Client: What surface does this minibinder cover on its target, the SSCRP protein from Pezizomycotina?

The target sequence is: MFLSSALTLLTLASTAFAHPSLTPRDAQTVHLTFHGGPASYSMEFAADGVVHQTNNDIAVSIIDAPDYFAQSNCHFVTDGPVAFVSSISPQGVQQLLVGPPQPIRSVSCSGVCLPTYSDCYINGQPQGTCCAGYCAANKCRPWVNPYA

The starting binder is: SKEEREKVLKEVKKLIKKAIKKLKKEGAEEELRKLENIRRKLESGEVEFTEEELRYMKEDLELYLKHGNIKIFSQSLQFYSYLVRVKLEKKNQ

The two are predicted to dock like this:
């Protein structure tokens, strides 16, 4: 326990920096669910900048991104003009609202966000965005209802 | 305590006004809209944040004003907007 937290500096020698055109060993996994009314489809892939085709023509109005900061770190290709608006569902799920609703052709994600309970601030200095939550009291906190 | 809650609420309202000015200067329109809505709900009394929620909000506002990373603050605003919605839904039941 103590050694794993203090000695994870082993990751500095990881291959993530040795091969920038390939998937880093520590690339975060992204799970997305694309909703068009009652219809939906899901995707799972590494946040390594690779473009993934959705191969799905439903008109998407909501994209659930429960475990990755897709608002900033993902790029979604559509045929027409589009705006993405960040939101949190009544169940506490990170979402992008798609306006106007339309098919999403492809997606790519890259960049690091901070896991839950990581320090988003250290000595007043920002460390990064949270993958699944928000920064409060210097730590990434989950979206779960605090009153549950 | 009720006294502590009201003290923190007063401080939060003051910090919100400063943060709104900063967001305007930065052209952060989505964040500005969210913060303005949160302010209106708190000032009108339509929603009540607990003392703990207000202390988190105070710290987030202070960090944004001092060292400001808009992306981090944007995530905080998403949470407070979510809290406003949850509290309004409970009130309307």
């Amino acid at each position: 326990m103590f050694l794993s937290s203090a000695l994870t500096l082993l990751t500095l020698a990881s291959t993530a920096f040795a091969h920038p055109s390939l998937t880093p060993r520590d690339a975060q996994t992204v799970h997305l669910t694309f909703h068009g009314g009652p219809a939906s489809y899901s995707m799972e892939f590494a946040a390594d900048g690779v473009v993934h085709q959705t191969n799905n023509d439903i008109a998407v109005s909501i994209i659930d991104a429960p475990d990755y900061f897709a608002q900033s770190n993902c790029h979604f290709v559509t045929d027409g003009p589009v705006a993405f608006v960040s939101s949190i569902s009544p169940q506490g799920v990170q979402q992008l609202l798609v306006g106007p609703p339309q098919p999403i052709r492809s997606v790519s994600c890259s960049g690091v966000c901070l896991p839950t309970y990581s320090d988003c601030y250290i000595n007043g200095q920002p460390q990064g965005t949270c993958c699944a939550g928000y920064c409060a009291a210097n730590k990434c906190r989950p979206w779960v209802n605090p009153y549950a | 305590s009720k006294e502590e809650r009201e003290k923190v609420l007063k401080e939060v309202k003051k910090l919100i006004k400063k943060a709104i000015k900063k967001l305007k200067k930065e052209g952060a329109e989505e964040e500005l809209r969210k913060l303005e809505n949160i302010r209106r709900k708190l000032e009108s009394g339509e929603v009540e944040f607990t003392e703990e929620e207000l202390r988190y909000m105070k710290e987030d506002l202070e960090l944004y004003l001092k060292h400001g990373n808009i992306k981090i603050f944007s995530q905080s605003l998403q949470f407070y907007s979510y809290l406003v919605r949850v509290k309004l839904e409970k009130k309307n039941q």

Consultant: It covers a surface made mostly of loops and short strands, taking in the target's Tyr121, Pro126, Tyr134, Trp143 and Tyr147, along with the strand around Ile88. The binder's fourth helix makes most of the contacts, with the third alongside it. Every structure and binding outcome here is computed, not measured. Each step is compared with the reference, meaning the best design so far.

Client: Tell me if D60V with L63R compromises predicted binding.

Consultant: Yes, severely, so the start remains the reference. Binder Leu63 rests against target Tyr121, while binder Asp60 only grazes target Cys135 and Ala136. The variant has no reliable modelled placement. Replacing a hydrophobic contact with a long, charged arginine may be the trouble, but the two mutations aren't tested separately.

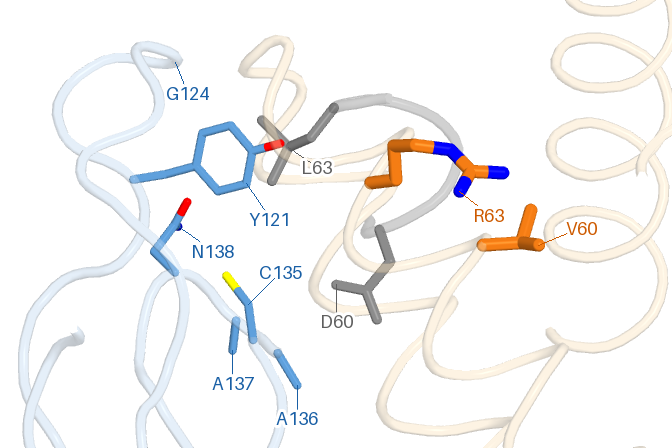
L63R and D60V, laid onto the earlier pose near target Tyr121, Cys135 and Ala136, with old side chains gray, new ones orange and target residues blue. Dashes in these pictures mark polar contacts in a single prediction; a bond that most other predictions lack is treated as absent in the text.

Client: Tell me whether the K90H variant gains or loses predicted affinity.

Consultant: It gains a great deal in the prediction and becomes the reference. On the fourth helix, Lys90 hardly reaches target Tyr147, whereas histidine settles against it, plausibly ring against ring. Elsewhere, binder Tyr82 gains a hydrogen bond to the target's Ser89 backbone, although binder Lys71 loses its bond to target Ser72 and binder Ile72 leaves target Thr129.

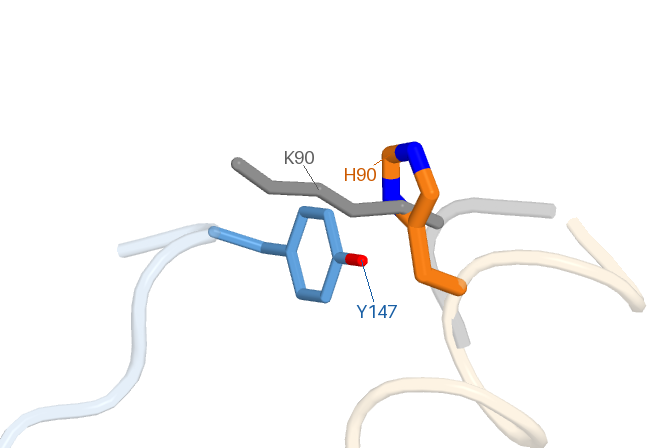
K90H beside target Tyr147.

Client: Is E59W with I72W something I'd regret ordering, binding-wise?

Consultant: Probably; predicted binding gets far worse, so neither is kept. Binder Ile72 nestles among target Tyr121, Pro126, Gly128 and Cys135, while binder Glu59 just skims target Ala137 and Asn138. With both tryptophans, no dependable complex emerges. I suspect the space around position 72 cannot take such a large ring, though E59W may contribute.

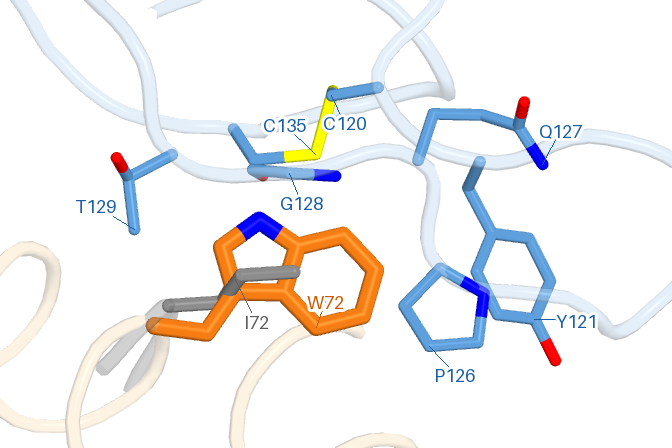
I72W among target Tyr121, Pro126, Gly128 and Cys135.

Client: With Y82F, is the binder expected to become less sticky toward the target?

Consultant: No, it is predicted to be stickier, and Y82F joins K90H in the reference. Binder Tyr82 lies against target Ile88 and Asn145 and hydrogen-bonds to the backbone at Ser89 and Pro90. Phenylalanine keeps the packing without those bonds, and binder Gln78 stops packing against target Ser86. The ring seems to matter more than the hydroxyl, but the contacts don't explain the gain.

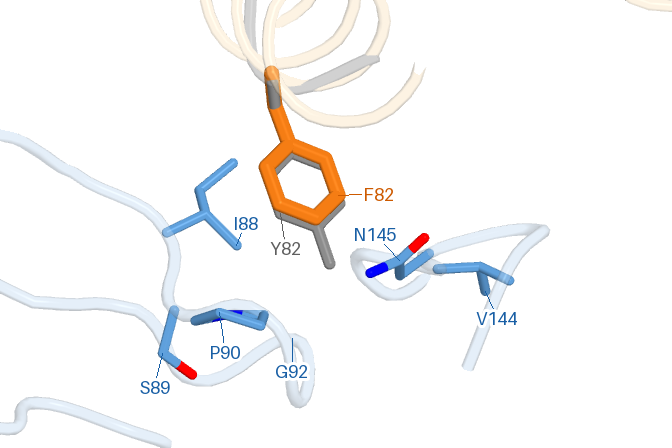
Y82F near target Ile88, Ser89, Pro90 and Asn145.

Client: Tell me if Q75H with S76W compromises modelled binding.

Consultant: Yes, the predicted loss is large, and the reference stands. Binder Gln75 fits against target Phe69, Thr129, Cys130 and Tyr134 and hydrogen-bonds to the Cys130 backbone. Binder Ser76 lightly brushes target Tyr134 and Cys135. The variant cannot be placed with confidence. Histidine may miss the bond, tryptophan may crowd the surface, or both.

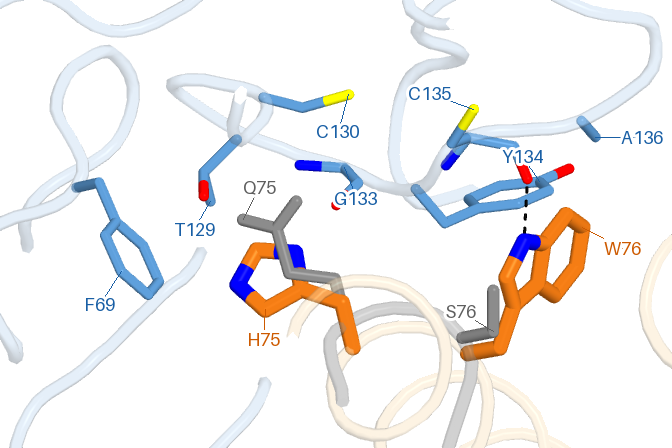
Q75H and S76W near target Phe69, Cys130, Tyr134 and Cys135.

Client: Does the variant with F79Q and K87Y gain or lose affinity in the model?

Consultant: It gains predicted affinity, and both mutations enter the reference. Binder Gln79 keeps phenylalanine's contacts with target Tyr134 and Trp143, and adds packing and a backbone hydrogen bond at Val144. Binder Tyr87 gives up lysine's hydrogen bond to target Tyr147 but lies against both that ring and Pro146. Binder Phe82 also picks up target Ser89 and Val144, and binder Val86 reaches target Pro146. The fit looks closer, but neither mutation can take the credit alone.

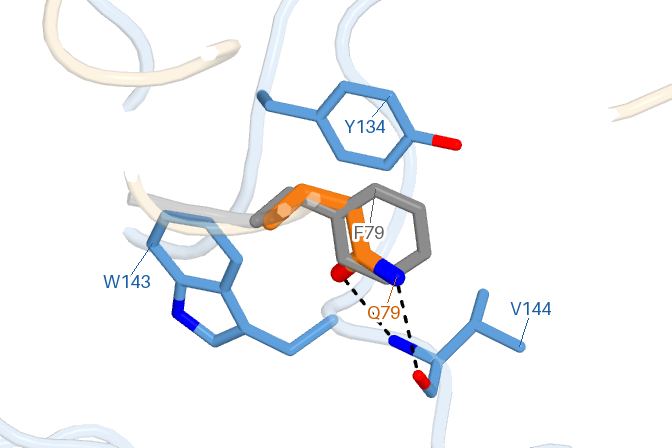
F79Q beside target Tyr134, Trp143 and Val144.

Client: Would I regret ordering Q75Y?

Consultant: Probably; computed binding is much worse, so it is dropped. Glutamine's bond to the target's Cys130 backbone disappears, along with its surrounding packing. The binder adopts a different pose, with tyrosine bonding to the target's Gly128 backbone and touching Cys135. This suggests that the original site suits a slim amide better than a bulky ring.

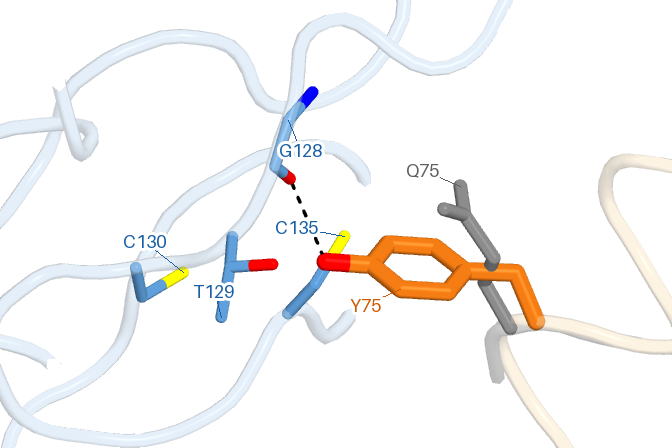
Q75Y near target Gly128, Cys130 and Cys135, with the old binder laid onto the new pose.

Client: With F82M, does the modelled binder become less sticky?

Consultant: Yes, far less sticky by prediction, so Phe82 stays. Its ring spans target Ile88, Ser89, Val144 and Asn145. Methionine instead meets target Ser86, Ser87, Ile88 and Trp143, and binder Val86 loses target Asn145. Being hydrophobic apparently isn't enough: a flat, rigid ring may bridge these stretches of the target better than a flexible chain.

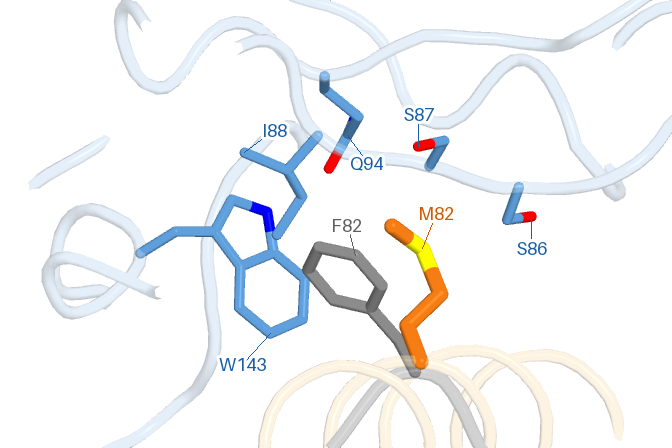
F82M near target Ser86, Ile88 and Trp143, with the old binder laid onto the new pose.

Client: Tell me if E53F compromises binding in the prediction.

Consultant: Yes, predicted binding falls sharply, and it isn't kept. On the third helix, Glu53 scarcely meets target Pro146; phenylalanine presses against it, and the binder shifts. Binder Val47 and Phe49 gain target Tyr147, and binder Glu48 makes a backbone hydrogen bond with target Ala148. However, binder His67 loses its bond to target Gly124, and binder Ile72 loses target Gly128 and Cys135. New contacts at one end seem to cost more valuable ones at the other.

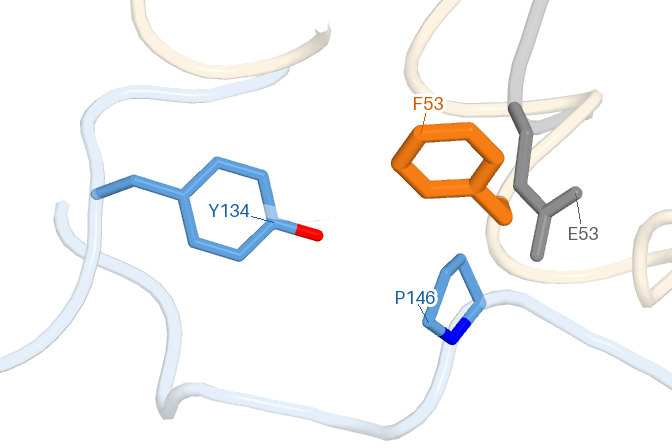
E53F near target Tyr134 and Pro146.

Client: Tell me whether Y56M with H67N gains or loses computed affinity.

Consultant: Neither; predicted affinity is about the same, and the reference is unchanged. Binder position 56 trades target Ala136 and Ala137 for Tyr134. Binder position 67 trades packing and a backbone bond at target Gly124 for a hydrogen bond to Tyr121. These third-helix positions may be tolerant, or the effects may cancel.

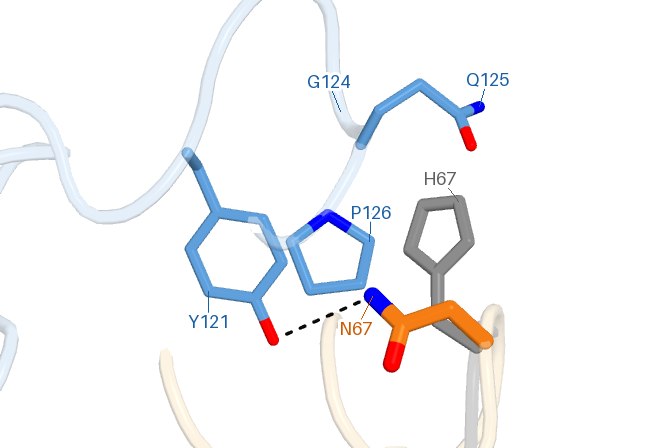
H67N near target Tyr121 and Gly124.

Client: Is I72T with F82K an order I'd regret?

Consultant: Probably; binding is predicted to be far weaker, so both are left out. The binder sits differently. Its Thr72 keeps target Tyr121 and bonds to the Gly124 backbone, but lacks isoleucine's contacts with Pro126, Gly128 and Cys135. Binder Lys82 meets only target Trp143, abandoning the ring's partners. Both mutations put polar groups into hydrophobic packing positions, so either could be responsible.

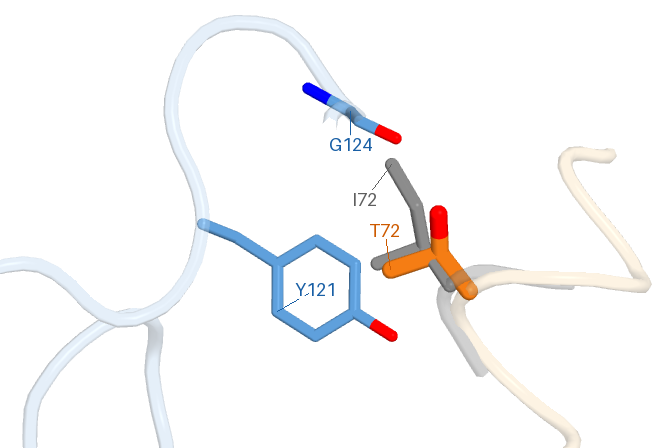
I72T near target Tyr121 and Gly124, with the old binder laid onto the new pose.

Client: With K71T and F82E, should I expect a less sticky binder?

Consultant: Yes, much less sticky in the model, and the reference holds. Binder Thr71 rests on target Thr129, which lysine only brushes. Binder Glu82 keeps target Ile88 but loses Ser89, Val144 and Asn145. A charge against that hydrophobic isoleucine is the likelier problem, though this step doesn't isolate it.

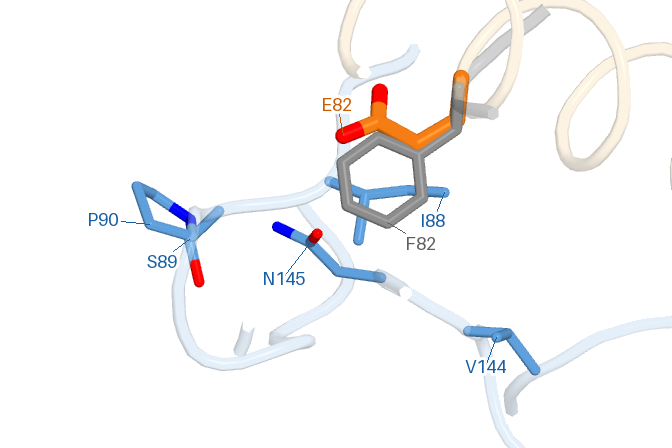
F82E near target Ile88, Ser89, Val144 and Asn145.

Client: Tell me if Q79W compromises predicted binding.

Consultant: Yes, modelled binding is weaker, so Gln79 stays. Tryptophan still contacts target Tyr134, Trp143 and Val144, but lacks the bond to the Val144 backbone. Binder Phe82 also loses target Ser89 and Val144, while binder Gln78 regains packing with target Ser86. The larger ring may both sacrifice a useful bond and disturb its neighbour.

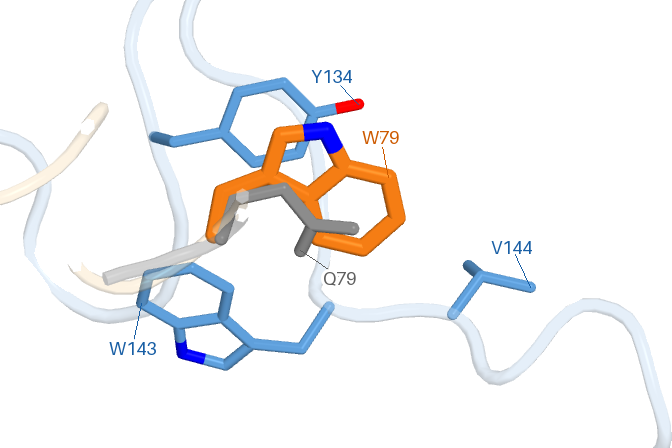
Q79W beside target Tyr134, Trp143 and Val144.

Client: Does H67W gain or lose modelled affinity?

Consultant: Neither; predicted affinity is essentially level, and the reference keeps His67. Tryptophan preserves the packing and backbone bond at target Gly124 and spreads onto Tyr121, Gln125 and Pro126, while binder Val86 loses target Pro146. Touching more of the target doesn't necessarily improve a design.

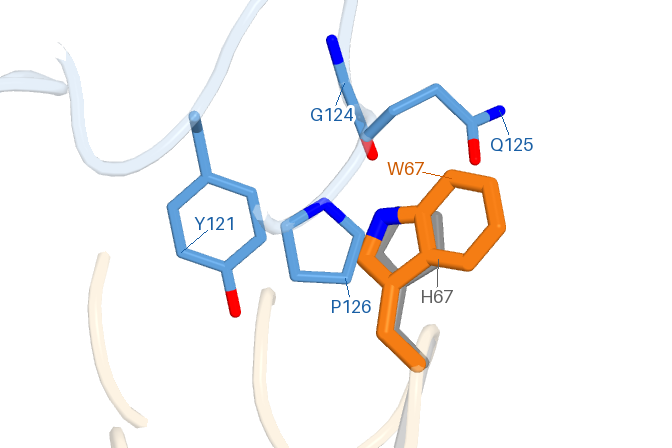
H67W against target Tyr121, Gly124, Gln125 and Pro126.

Client: Binding-wise, would I regret Q75Y with Y80I?

Consultant: Probably; predicted binding is far worse, and neither carries forward. Binder Gln75 normally bonds to the target's Cys130 backbone, whereas binder Tyr80 only skirts target Tyr134. The variant has no trustworthy pose to inspect. Q75Y is already very costly alone, so this step says little about Y80I.

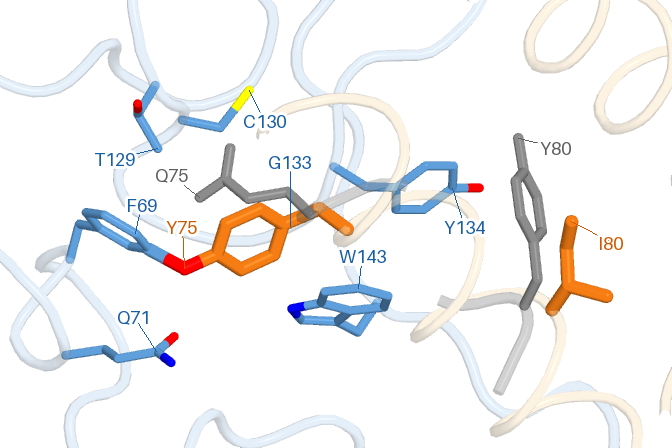
Q75Y and Y80I near target Phe69, Cys130, Tyr134 and Trp143.

Client: With R85T, does the binder become less sticky in the prediction?

Consultant: No, it is predicted to be about equally sticky, and the reference stays. Binder Arg85 hydrogen-bonds to the target's Ile88 backbone, while the shorter threonine makes no lasting contact. That bond seems dispensable, perhaps because water can readily replace it.

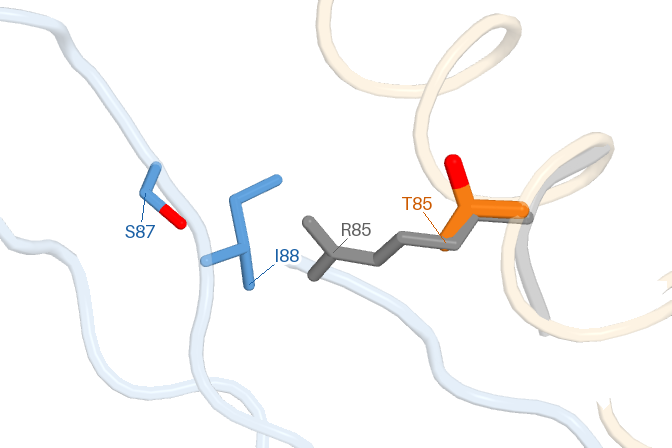
R85T near target Ser87 and Ile88.

Client: Tell me if K71S compromises computed binding.

Consultant: No, predicted binding is about the same, so the reference is retained. Binder Lys71 has only glancing contact with target Ser72 and Thr129, and serine just brushes Thr129. There is apparently little here to lose.

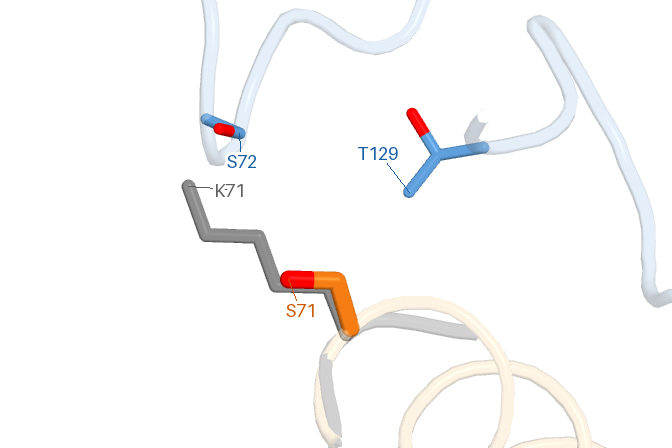
K71S near target Ser72 and Thr129.

Client: Tell me whether L63P with F82L gains or loses predicted affinity.

Consultant: It loses heavily in the prediction and is set aside. In the altered pose, binder Pro63 lacks leucine's contact with target Tyr121, and binder Leu82 meets target Trp143 in place of Ile88, Ser89, Val144 and Asn145. Proline may distort the third helix, and leucine may be a poor substitute for the ring; their shares can't be separated.

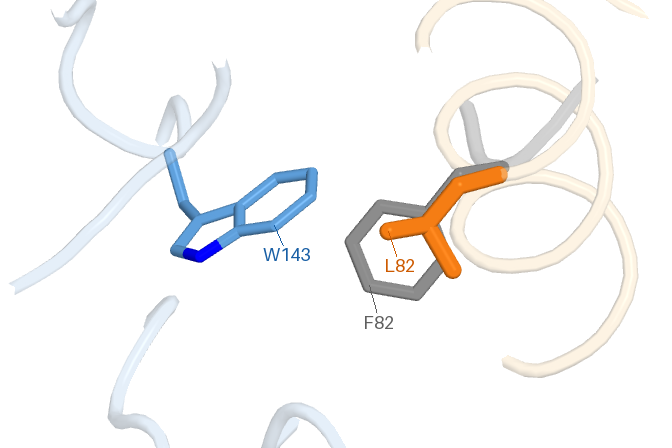
F82L near target Trp143, with the old binder laid onto the new pose.

Client: Which design comes out best overall?

Consultant: The one carrying F79Q, Y82F, K87Y and K90H. Its predicted binding is far better than the start's, and its interface is modelled with confidence.

Its sequence is: SKEEREKVLKEVKKLIKKAIKKLKKEGAEEELRKLENIRRKLESGEVEFTEEELRYMKEDLELYLKHGNIKIFSQSLQQYSFLVRVYLEHKNQ

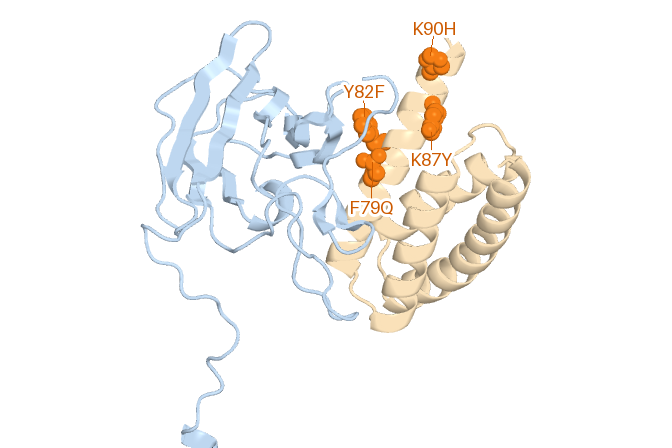
The whole final complex, with the target pale blue, the binder pale orange and side chains that differ from the start as orange spheres.

Client: What does this target want from a binder?

Consultant: The predictions favor a closely fitted fourth helix. Binder position 72 suits a compact hydrophobic side chain such as isoleucine, which joins binder Leu63 against target Tyr121, though both are only changed in paired mutations. Positions 75 and 79 favor glutamines that pack while bonding to the target's backbone at Cys130 and Val144. Position 82 favors phenylalanine, bridging target Ile88 and Asn145. Near target Tyr147, rings are favored: histidine at binder position 90 and, less certainly, tyrosine at 87.

Binder positions 67, 71 and 85 tolerate the replacements tried. The predictions argue against bulky rings at 75, tryptophan at 79 and probably 72, non-aromatic side chains at 82, and probably arginine or proline at 63. They also warn against added edge contacts, as at 53, that shift the binder away from its existing fit.